Scientist: The target is the SEC-C domain-containing protein from a Tissierellia bacterium. Its sequence: MKIIETWRKKAENGSPEERNYFYAYYLEEEKKAYEKLLAQYPEGFEGTVAELAQHFDLDEDVLGGFLEGINDSLKEKLSVEELELNSHIKLDIDLHSLYYNMLGAKAKWLYELPEWDALLSKEEKMSIRSSFRQDTTLRSKKIGRNDPCPCGSGKKYKYCCME
The binder's starting sequence, our first baseline: MSLREVYADLSDEDLERLENSSDEALRRELARDIVRNFPEIAEEARSSGLSEEEAGLVYLAQVVAMYRQMKKLEAELAAAQ

In silico complex, binder last:
Amino acid sequence: MKIIETWRKKAENGSPEERNYFYAYYLEEEKKAYEKLLAQYPEGFEGTVAELAQHFDLDEDVLGGFLEGINDSLKEKLSVEELELNSHIKLDIDLHSLYYNMLGAKAKWLYELPEWDALLSKEEKMSIRSSFRQDTTLRSKKIGRNDPCPCGSGKKYKYCCME
Amino acid sequence: MSLREVYADLSDEDLERLENSSDEALRRELARDIVRNFPEIAEEARSSGLSEEEAGLVYLAQVVAMYRQMKKLEAELAAAQ
């Protein structure tokens, strides 16, 4: 069975109460996994998905969410949609991308983890944050939220193509 | 499209207002914004038998619950430091 399917059953299906409970559980597990990953950097991980689950103490139902979430921060992207427990994977972390992507996710509980202090200087963190602010400001400045959308729909940008 | 992307699209000010009050007009406005900004949700609504507004409200409710948990984690991290 594809691990992404197991994740979607828990994260997307079920009653609203069940989904809320599962997501609260997942965010705790995600934080613990990132604590371990950062603490062992530059060693990422190489092995099967099942071995990754054991190493990071992750239950099977959260593996798809975790791997999907970290994928854009890897030097080599995984085909997460194809992964099963016996699939072989490598987590080779692009450290600056990971921090940048945690800023984009507004994941303060992750980018403020104390484990970052051994990996990025205060100056490096400020530099990455400045780049992130510049990137988001350039997108906003070119097209105001209430301006006509550049796609030609006639809708306000915030109601059409703003992402 | 992930729930994280929908969360990132919403302002923290609006999420905080929903946490601190029962503002049904704001809730409906944000639900409509979510559907407008993430067209995939409209397609899911059609296949699920939901109206677009109902689908937007479901996503908004999940985002609010996620925001609540995120604030809890932030507070726990701050207390540990």
């Amino acid at each position: 069975m594809k691990i992404i399917e197991t994740w979607r059953k828990k994260a997307e299906n079920g009653s609203p109460e069940e989904r809320n409970y599962f997501y609260a559980y997942y965010l705790e597990e995600e934080k613990k996994a990132y604590e371990k990953l950062l603490a062992q950097y530059p060693e990422g991980f190489e092995g099967t998905v099942a071995e990754l689950a054991q190493h990071f103490d992750l239950d099977e139902d959260v593996l798809g969410g975790f791997l999907e979430g970290i994928n854009d921060s890897l030097k080599e992207k995984l085909s997460v949609e194809e992964l099963e427990l016996n699939s072989h994977i490598k987590l080779d972390i692009d450290l600056h991308s990971l921090y940048y992507n945690m800023l984009g996710a507004k994941a303060k509980w992750l980018y403020e983890l104390p484990e970052w202090d051994a990996l990025l200087s205060k100056e490096e963190k400020m530099s990455i944050r400045s780049s992130f602010r510049q990137d988001t400001t350039l997108r906003s400045k070119k097209i105001g939220r209430n301006d006509p959308c550049p796609c030609g729909s006639g809708k306000k940008y915030k109601y059409c193509c703003m992402e | 499209m992930s729930l994280r992307e929908v969360y990132a699209d919403l302002s923290d000010e609006d999420l905080e207002r929903l946490e601190n009050s029962s503002d049904e007009a704001l809730r409906r406005e944000l639900a409509r914004d979510i559907v407008r900004n993430f067209p995939e949700i409209a397609e899911e609504a059609r296949s699920s038998g939901l109206s677009e507004e109902e689908a937007g409200l479901v996503y908004l409710a999940q985002v609010v619950a996620m925001y609540r948990q995120m604030k809890k984690l932030e507070a726990e991290l701050a207390a540990a430091q």
Every structure and every binding outcome we discuss is a computer estimate; none has been measured at the bench. First mutation: Y7M, in the binder's first helix. What happens?

Colleague: The Y7M mutant is predicted to bind worse, so the baseline stays as it is. In the baseline, Y7 lies against the target's K106, and its backbone also hydrogen-bonds to K106. M7 keeps only a marginal contact there, and although the binder's M70 now reaches K106, that doesn't make up the difference. Probably the flexible methionine covers the lysine less well than the broad tyrosine ring.

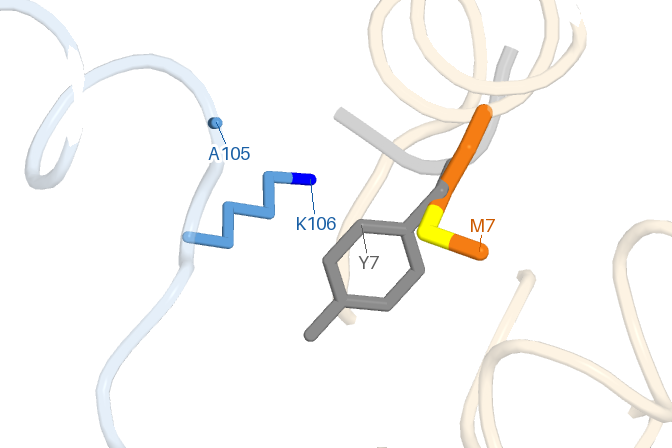
Close-up of Y7M beside the target's A105 and K106, with the old side chain in gray, the new one in orange and the target's residues in blue. These views use one predicted model apiece and draw its polar contacts as dashes; the text follows the consensus of the predictions, so the two can differ.

Scientist: Next is N37I, in the third helix.

Colleague: The modelled interface deteriorates, and N37 stays. This is the fringe of the interface: N37 only grazes the target's K158 and Y159, and I37 only grazes R145 and K158. A likely reason is that a greasy side chain gains little beside positively charged residues, where a polar one is more at home.

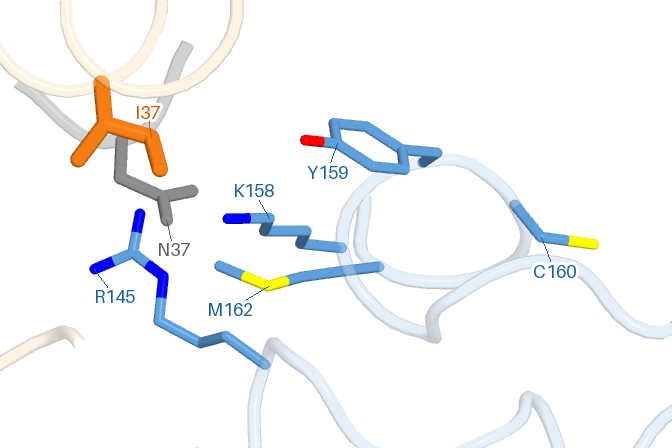
Close-up of N37I near the target's R145, K158 and Y159.

Scientist: What about L73Q, in the long last helix?

Colleague: That mutation is expected to hurt, and by a large margin. In the baseline, L73 nestles against the target's L27, E28 and W109. The model can't place the mutant reliably, so there are no new contacts to compare. The plausible cause is polarity: glutamine brings an amide to a spot where leucine was meeting a leucine and a tryptophan.

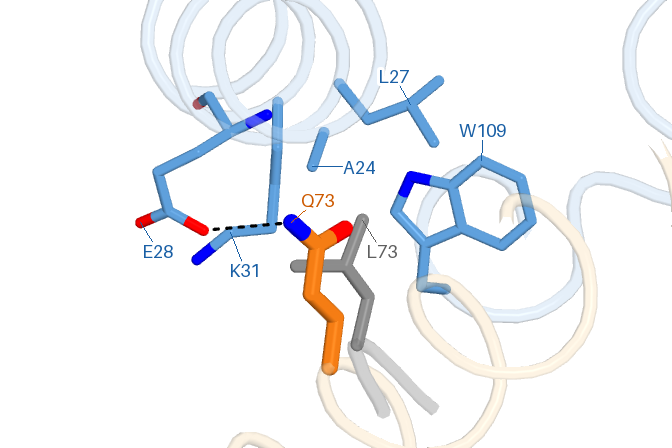
Close-up of L73Q with the target's L27, E28 and W109.

Scientist: Now a double mutant on the same baseline, L3K + E74K. One mutation is in the first helix, the other in the last.

Colleague: Predicted affinity decreases sharply. Before the change, L3 rests on the target's Y23, while E74 lies along K108 and W109. Again the model gives no dependable placement for the mutant. Two new positive charges, one of them replacing a negative charge next to the target's K108, could well be the problem, but this pair can't tell us how much each mutation contributes.

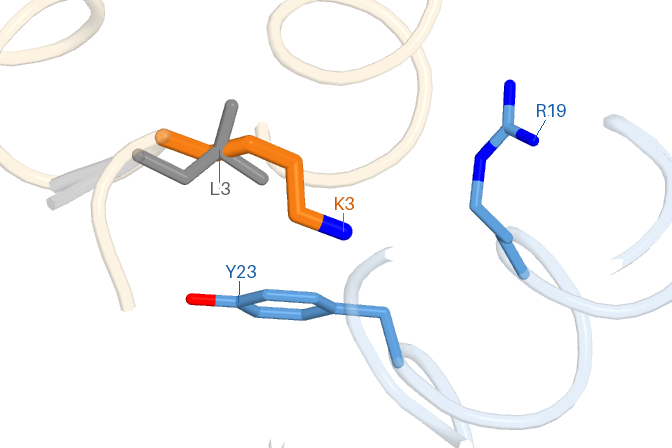
Close-up of L3K, laid onto the earlier design's pose, with the target's R19 and Y23.

Scientist: Another pair: L3G + M70Y.

Colleague: This mutant ranks much lower than the baseline. G3 has no side chain to offer and loses the contact with the target's Y23. Y70 still covers W109, as M70 did, but the neighbouring L73 lets go of E28. The lost leucine contact is the more visible change, though with both mutations made together, the blame can't be assigned.

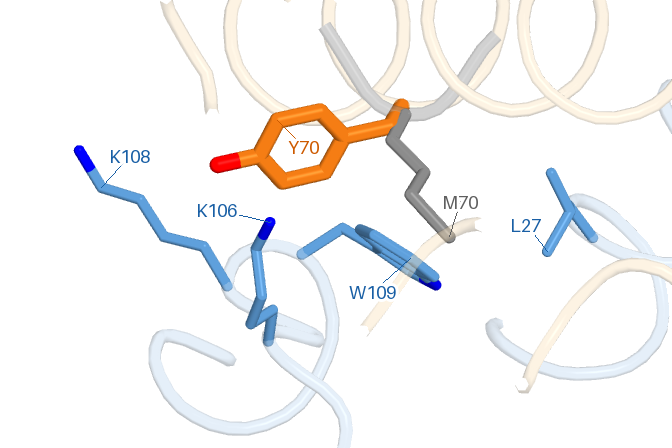
Close-up of M70Y with the target's K106, K108 and W109.

Scientist: Then Y7F + D12H, in the first and second helices.

Colleague: The modelled interface improves greatly, and both mutations are carried into the new baseline. Y7 touched only K106; F7 now reaches both K106 and the target's W109. D12 had a salt bridge with K106, which H12 replaces with a packing contact. The backbone hydrogen bond to K106 now comes from the binder's A8, which also touches A105. The purely aromatic ring at position 7 may suit a surface made of a tryptophan and a lysine's long chain. Still, the two mutations arrive together, so neither can claim the gain.

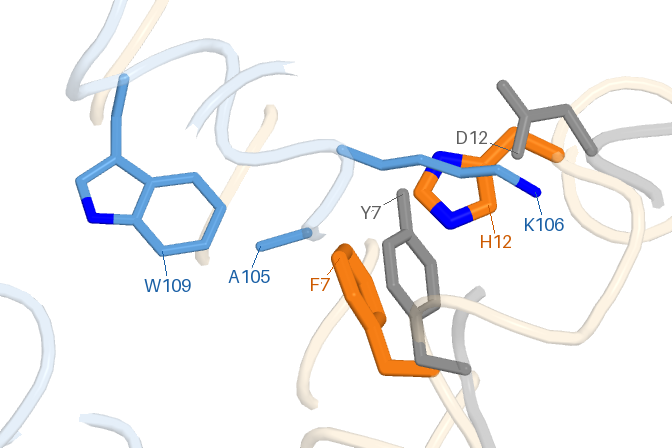
Close-up of Y7F and D12H around the target's A105, K106 and W109.

Scientist: On that new baseline, Q69H + L77W, both in the last helix.

Colleague: It is predicted to bind far worse, so neither mutation is kept. Q69's side chain hydrogen-bonds to the backbone of the target's A24 and to E28, and it also lies against A24 and L27. L77 fills in against K31, W109, E112 and L113. The mutant gets no trustworthy placement. Tryptophan is much bulkier than leucine and may not fit the space, but the histidine could be just as responsible.

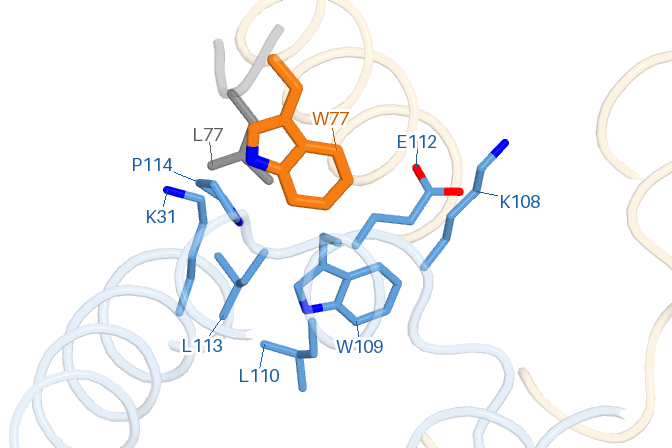
Close-up of L77W with the target's K31, W109, E112 and L113.

Scientist: Q62G, near the start of that same helix?

Colleague: Predicted affinity increases, and Q62G joins the baseline. That's surprising from the contacts: Q62 touched the target's P16 and N20 and hydrogen-bonded to R19, while G62 merely brushes N20. Further along the helix, L73 picks up K31 and L77 gives up E112. None of this accounts for the gain, so the reason stays open.

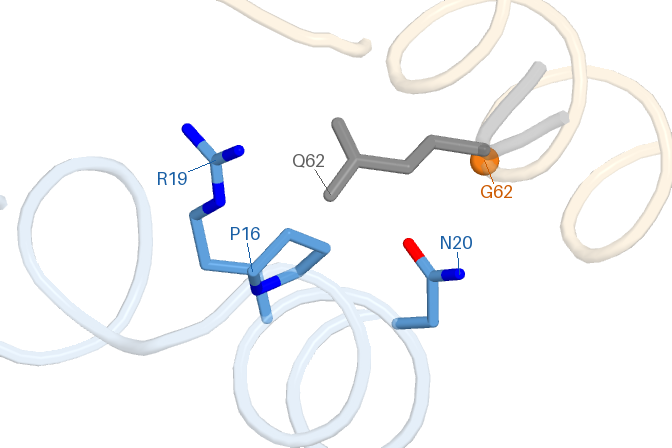
Close-up of Q62G with the target's P16, R19 and N20.

Scientist: So the baseline now has F7, H12 and G62. Try A8Q on it.

Colleague: The A8Q mutant ranks lower, and A8 is retained. The listed contacts are the same before and after: residue 8 touches the target's A105, and its backbone hydrogen-bonds to K106. The contacts therefore don't explain the drop. All one can say is that a longer, polar side chain brings no new partner here.

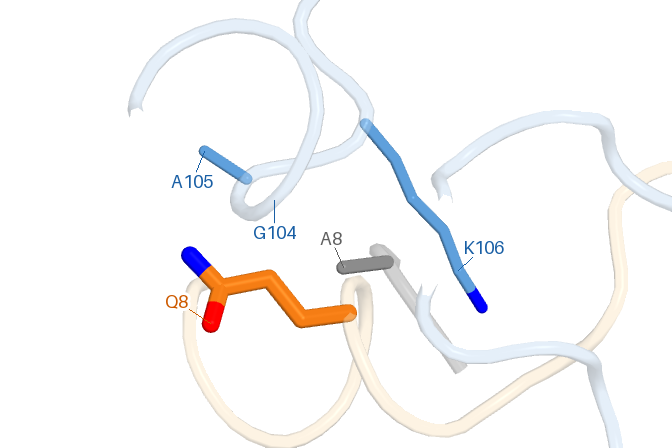
Close-up of A8Q with the target's G104, A105 and K106.

Scientist: R4E + Y59I, one in the first helix and one in the last?

Colleague: This one is expected to hurt badly. R4 forms a salt bridge with the target's E30, and Y59 hydrogen-bonds to R19. The mutant can't be positioned with any confidence. Chemically, E4 would put a negative charge where the target already has one, and I59 has no polar group to hydrogen-bond with R19. Either loss could matter, and the pair doesn't separate them.

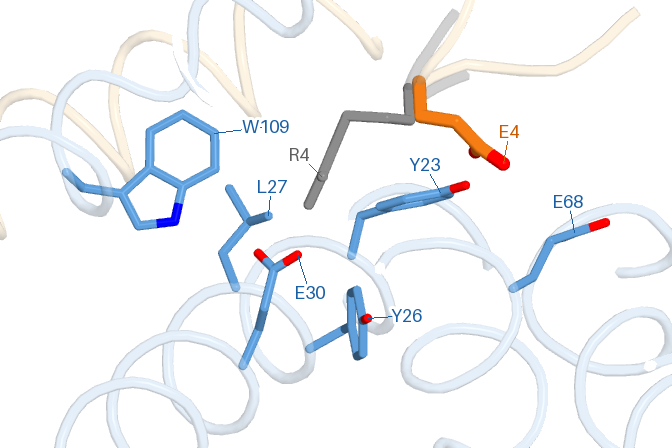
Close-up of R4E, laid onto the earlier design's pose, with the target's Y23 and E30.

Scientist: And L3M + K72I?

Colleague: The modelled interface gets worse, though not drastically. M3 still sits on the target's Y23, just as L3 does, and residue 72 has no lasting contact with the target in either version. So the contacts give no explanation, and the drop can't be pinned on either mutation. The baseline doesn't change.

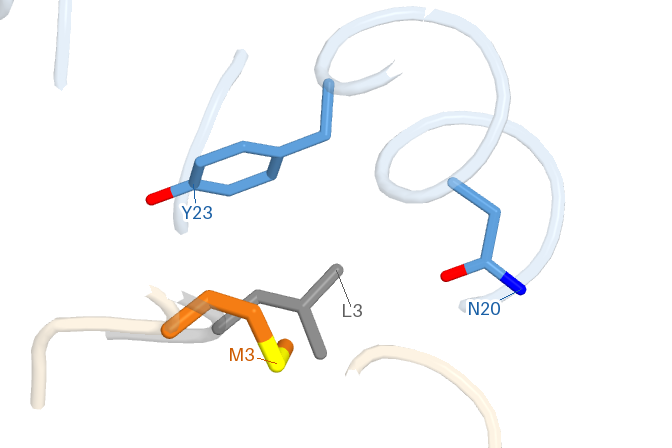
Close-up of L3M with the target's N20 and Y23.

Scientist: Back to position 4, this time with R4Q alone.

Colleague: The mutant is predicted to bind worse than the baseline. Q4 gives up the salt bridge with the target's E30 and leans on Y23 instead. Glutamine carries no charge, so the likeliest reason is the lost attraction to that glutamate. Here the mutation stands alone, so the drop belongs to position 4.

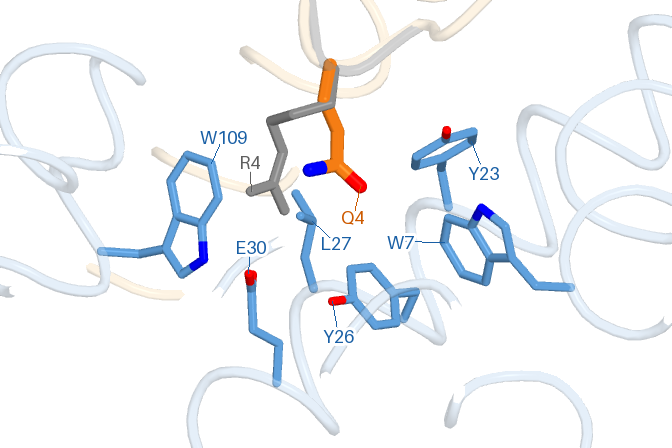
Close-up of R4Q with the target's Y23 and E30.

Scientist: F38I + E74A, then. F38 is in a loop and E74 in the last helix.

Colleague: Predicted affinity falls steeply, and both original residues stay. F38 has only a glancing contact with the target's K158. E74 does more: it lies along K108 and forms a salt bridge with it, despite having the like-charged E112 close by. The mutant has no reliable placement. Alanine can't form that salt bridge, which may be much of the story, but F38I can't be ruled out.

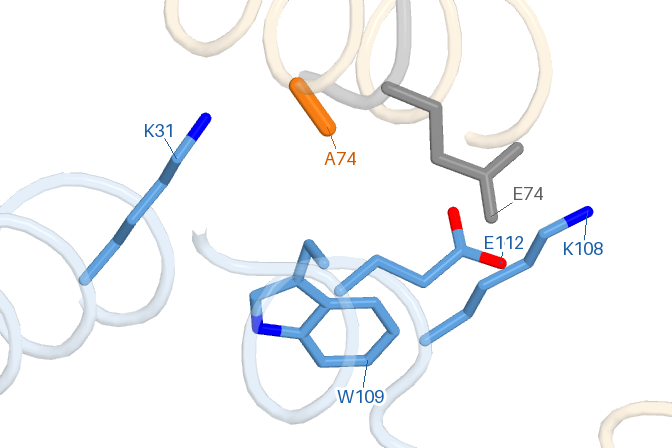
Close-up of E74A with the target's K108, W109 and E112.

Scientist: What does N37P + Q69L do?

Colleague: It ranks far below the baseline. N37 makes slight contact with the target's N146, K156 and K158, whereas Q69's side chain hydrogen-bonds to the backbone of A24 and packs against A24 and L27. The model settles on no dependable placement for the mutant. Leucine can't make that hydrogen bond, and proline tends to disrupt a helix, so either mutation might be the culprit.

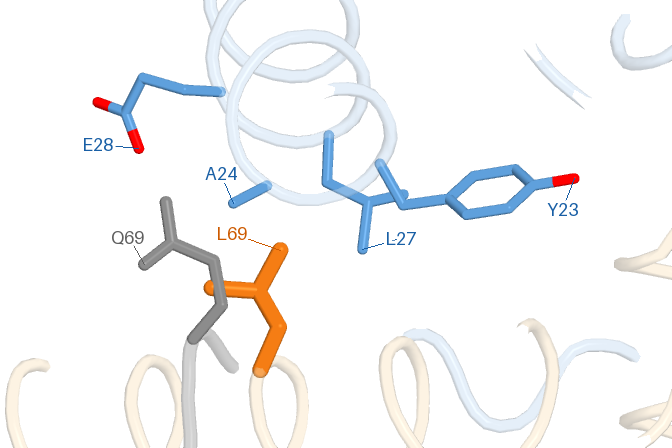
Close-up of Q69L with the target's Y23, A24, L27 and E28.

Scientist: Now E74K by itself.

Colleague: The interface is predicted to deteriorate severely, so E74 remains. This time the mutant has contacts to read: K74 touches K108 and W109 and forms a salt bridge with the target's E112. But the salt bridge with K108 is gone, and two positive charges now sit close together. That repulsion probably outweighs the new pairing.

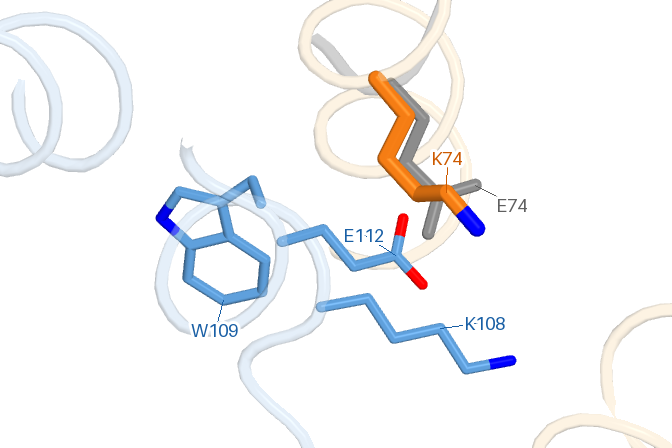
Close-up of E74K with the target's K108, W109 and E112.

Scientist: And L3Y, alone?

Colleague: It is expected to hurt a great deal, even though Y3 gains contacts. It touches the target's R19 as well as Y23 and hydrogen-bonds to N20. Elsewhere, F7 loses W109, A8 loses A105 and H12 loses K106, while E74 gains W109 and L77 gains E112. Perhaps the bulkier tyrosine shifts the first helix off its better contacts.

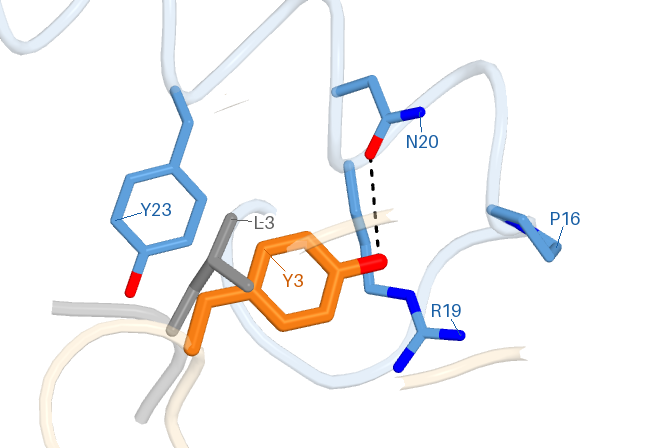
Close-up of L3Y with the target's R19, N20 and Y23.

Scientist: So which design stands at the end?

Colleague: The baseline with Y7F, D12H and Q62G, which is predicted to bind far better than the starting design. Its sequence: MSLREVFADLSHEDLERLENSSDEALRRELARDIVRNFPEIAEEARSSGLSEEEAGLVYLAGVVAMYRQMKKLEAELAAAQ

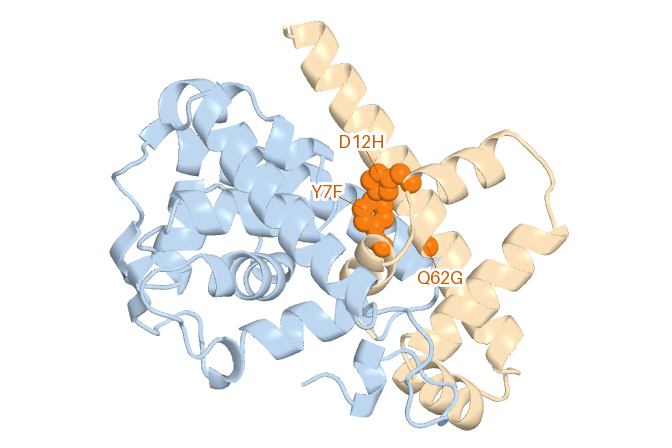
The whole final complex, with the target in pale blue, the binder in pale orange and the side chains that differ from the start as orange spheres.

Scientist: What does this target want from a binder, then?

Colleague: The predictions favor a greasy stripe along the last helix, with M70, L73 and L77 gathered around the target's W109. L73 has the clearest support, since glutamine alone is very costly there. M70 and L77 were changed only in pairs, so the case for them is weaker.

On the first helix, they favor leucine at position 3, against Y23. Tyrosine alone does badly, and lysine, glycine and methionine all fail in company. Position 7 seems to want an aromatic ring over K106 and W109: methionine is worse than tyrosine, while phenylalanine wins together with H12. Small A8 beats glutamine, for reasons the contacts don't show.

Charges should oppose the target's. Position 4 wants a positive side chain facing E30, and position 74 a negative one facing K108. Q69 probably earns its place by hydrogen-bonding to A24's backbone, though it too was tested only in pairs.

What to avoid is a polar side chain at 73, a matching charge beside K108, or extra bulk at position 3. And G62 is a reminder that more contacts don't always mean a better prediction.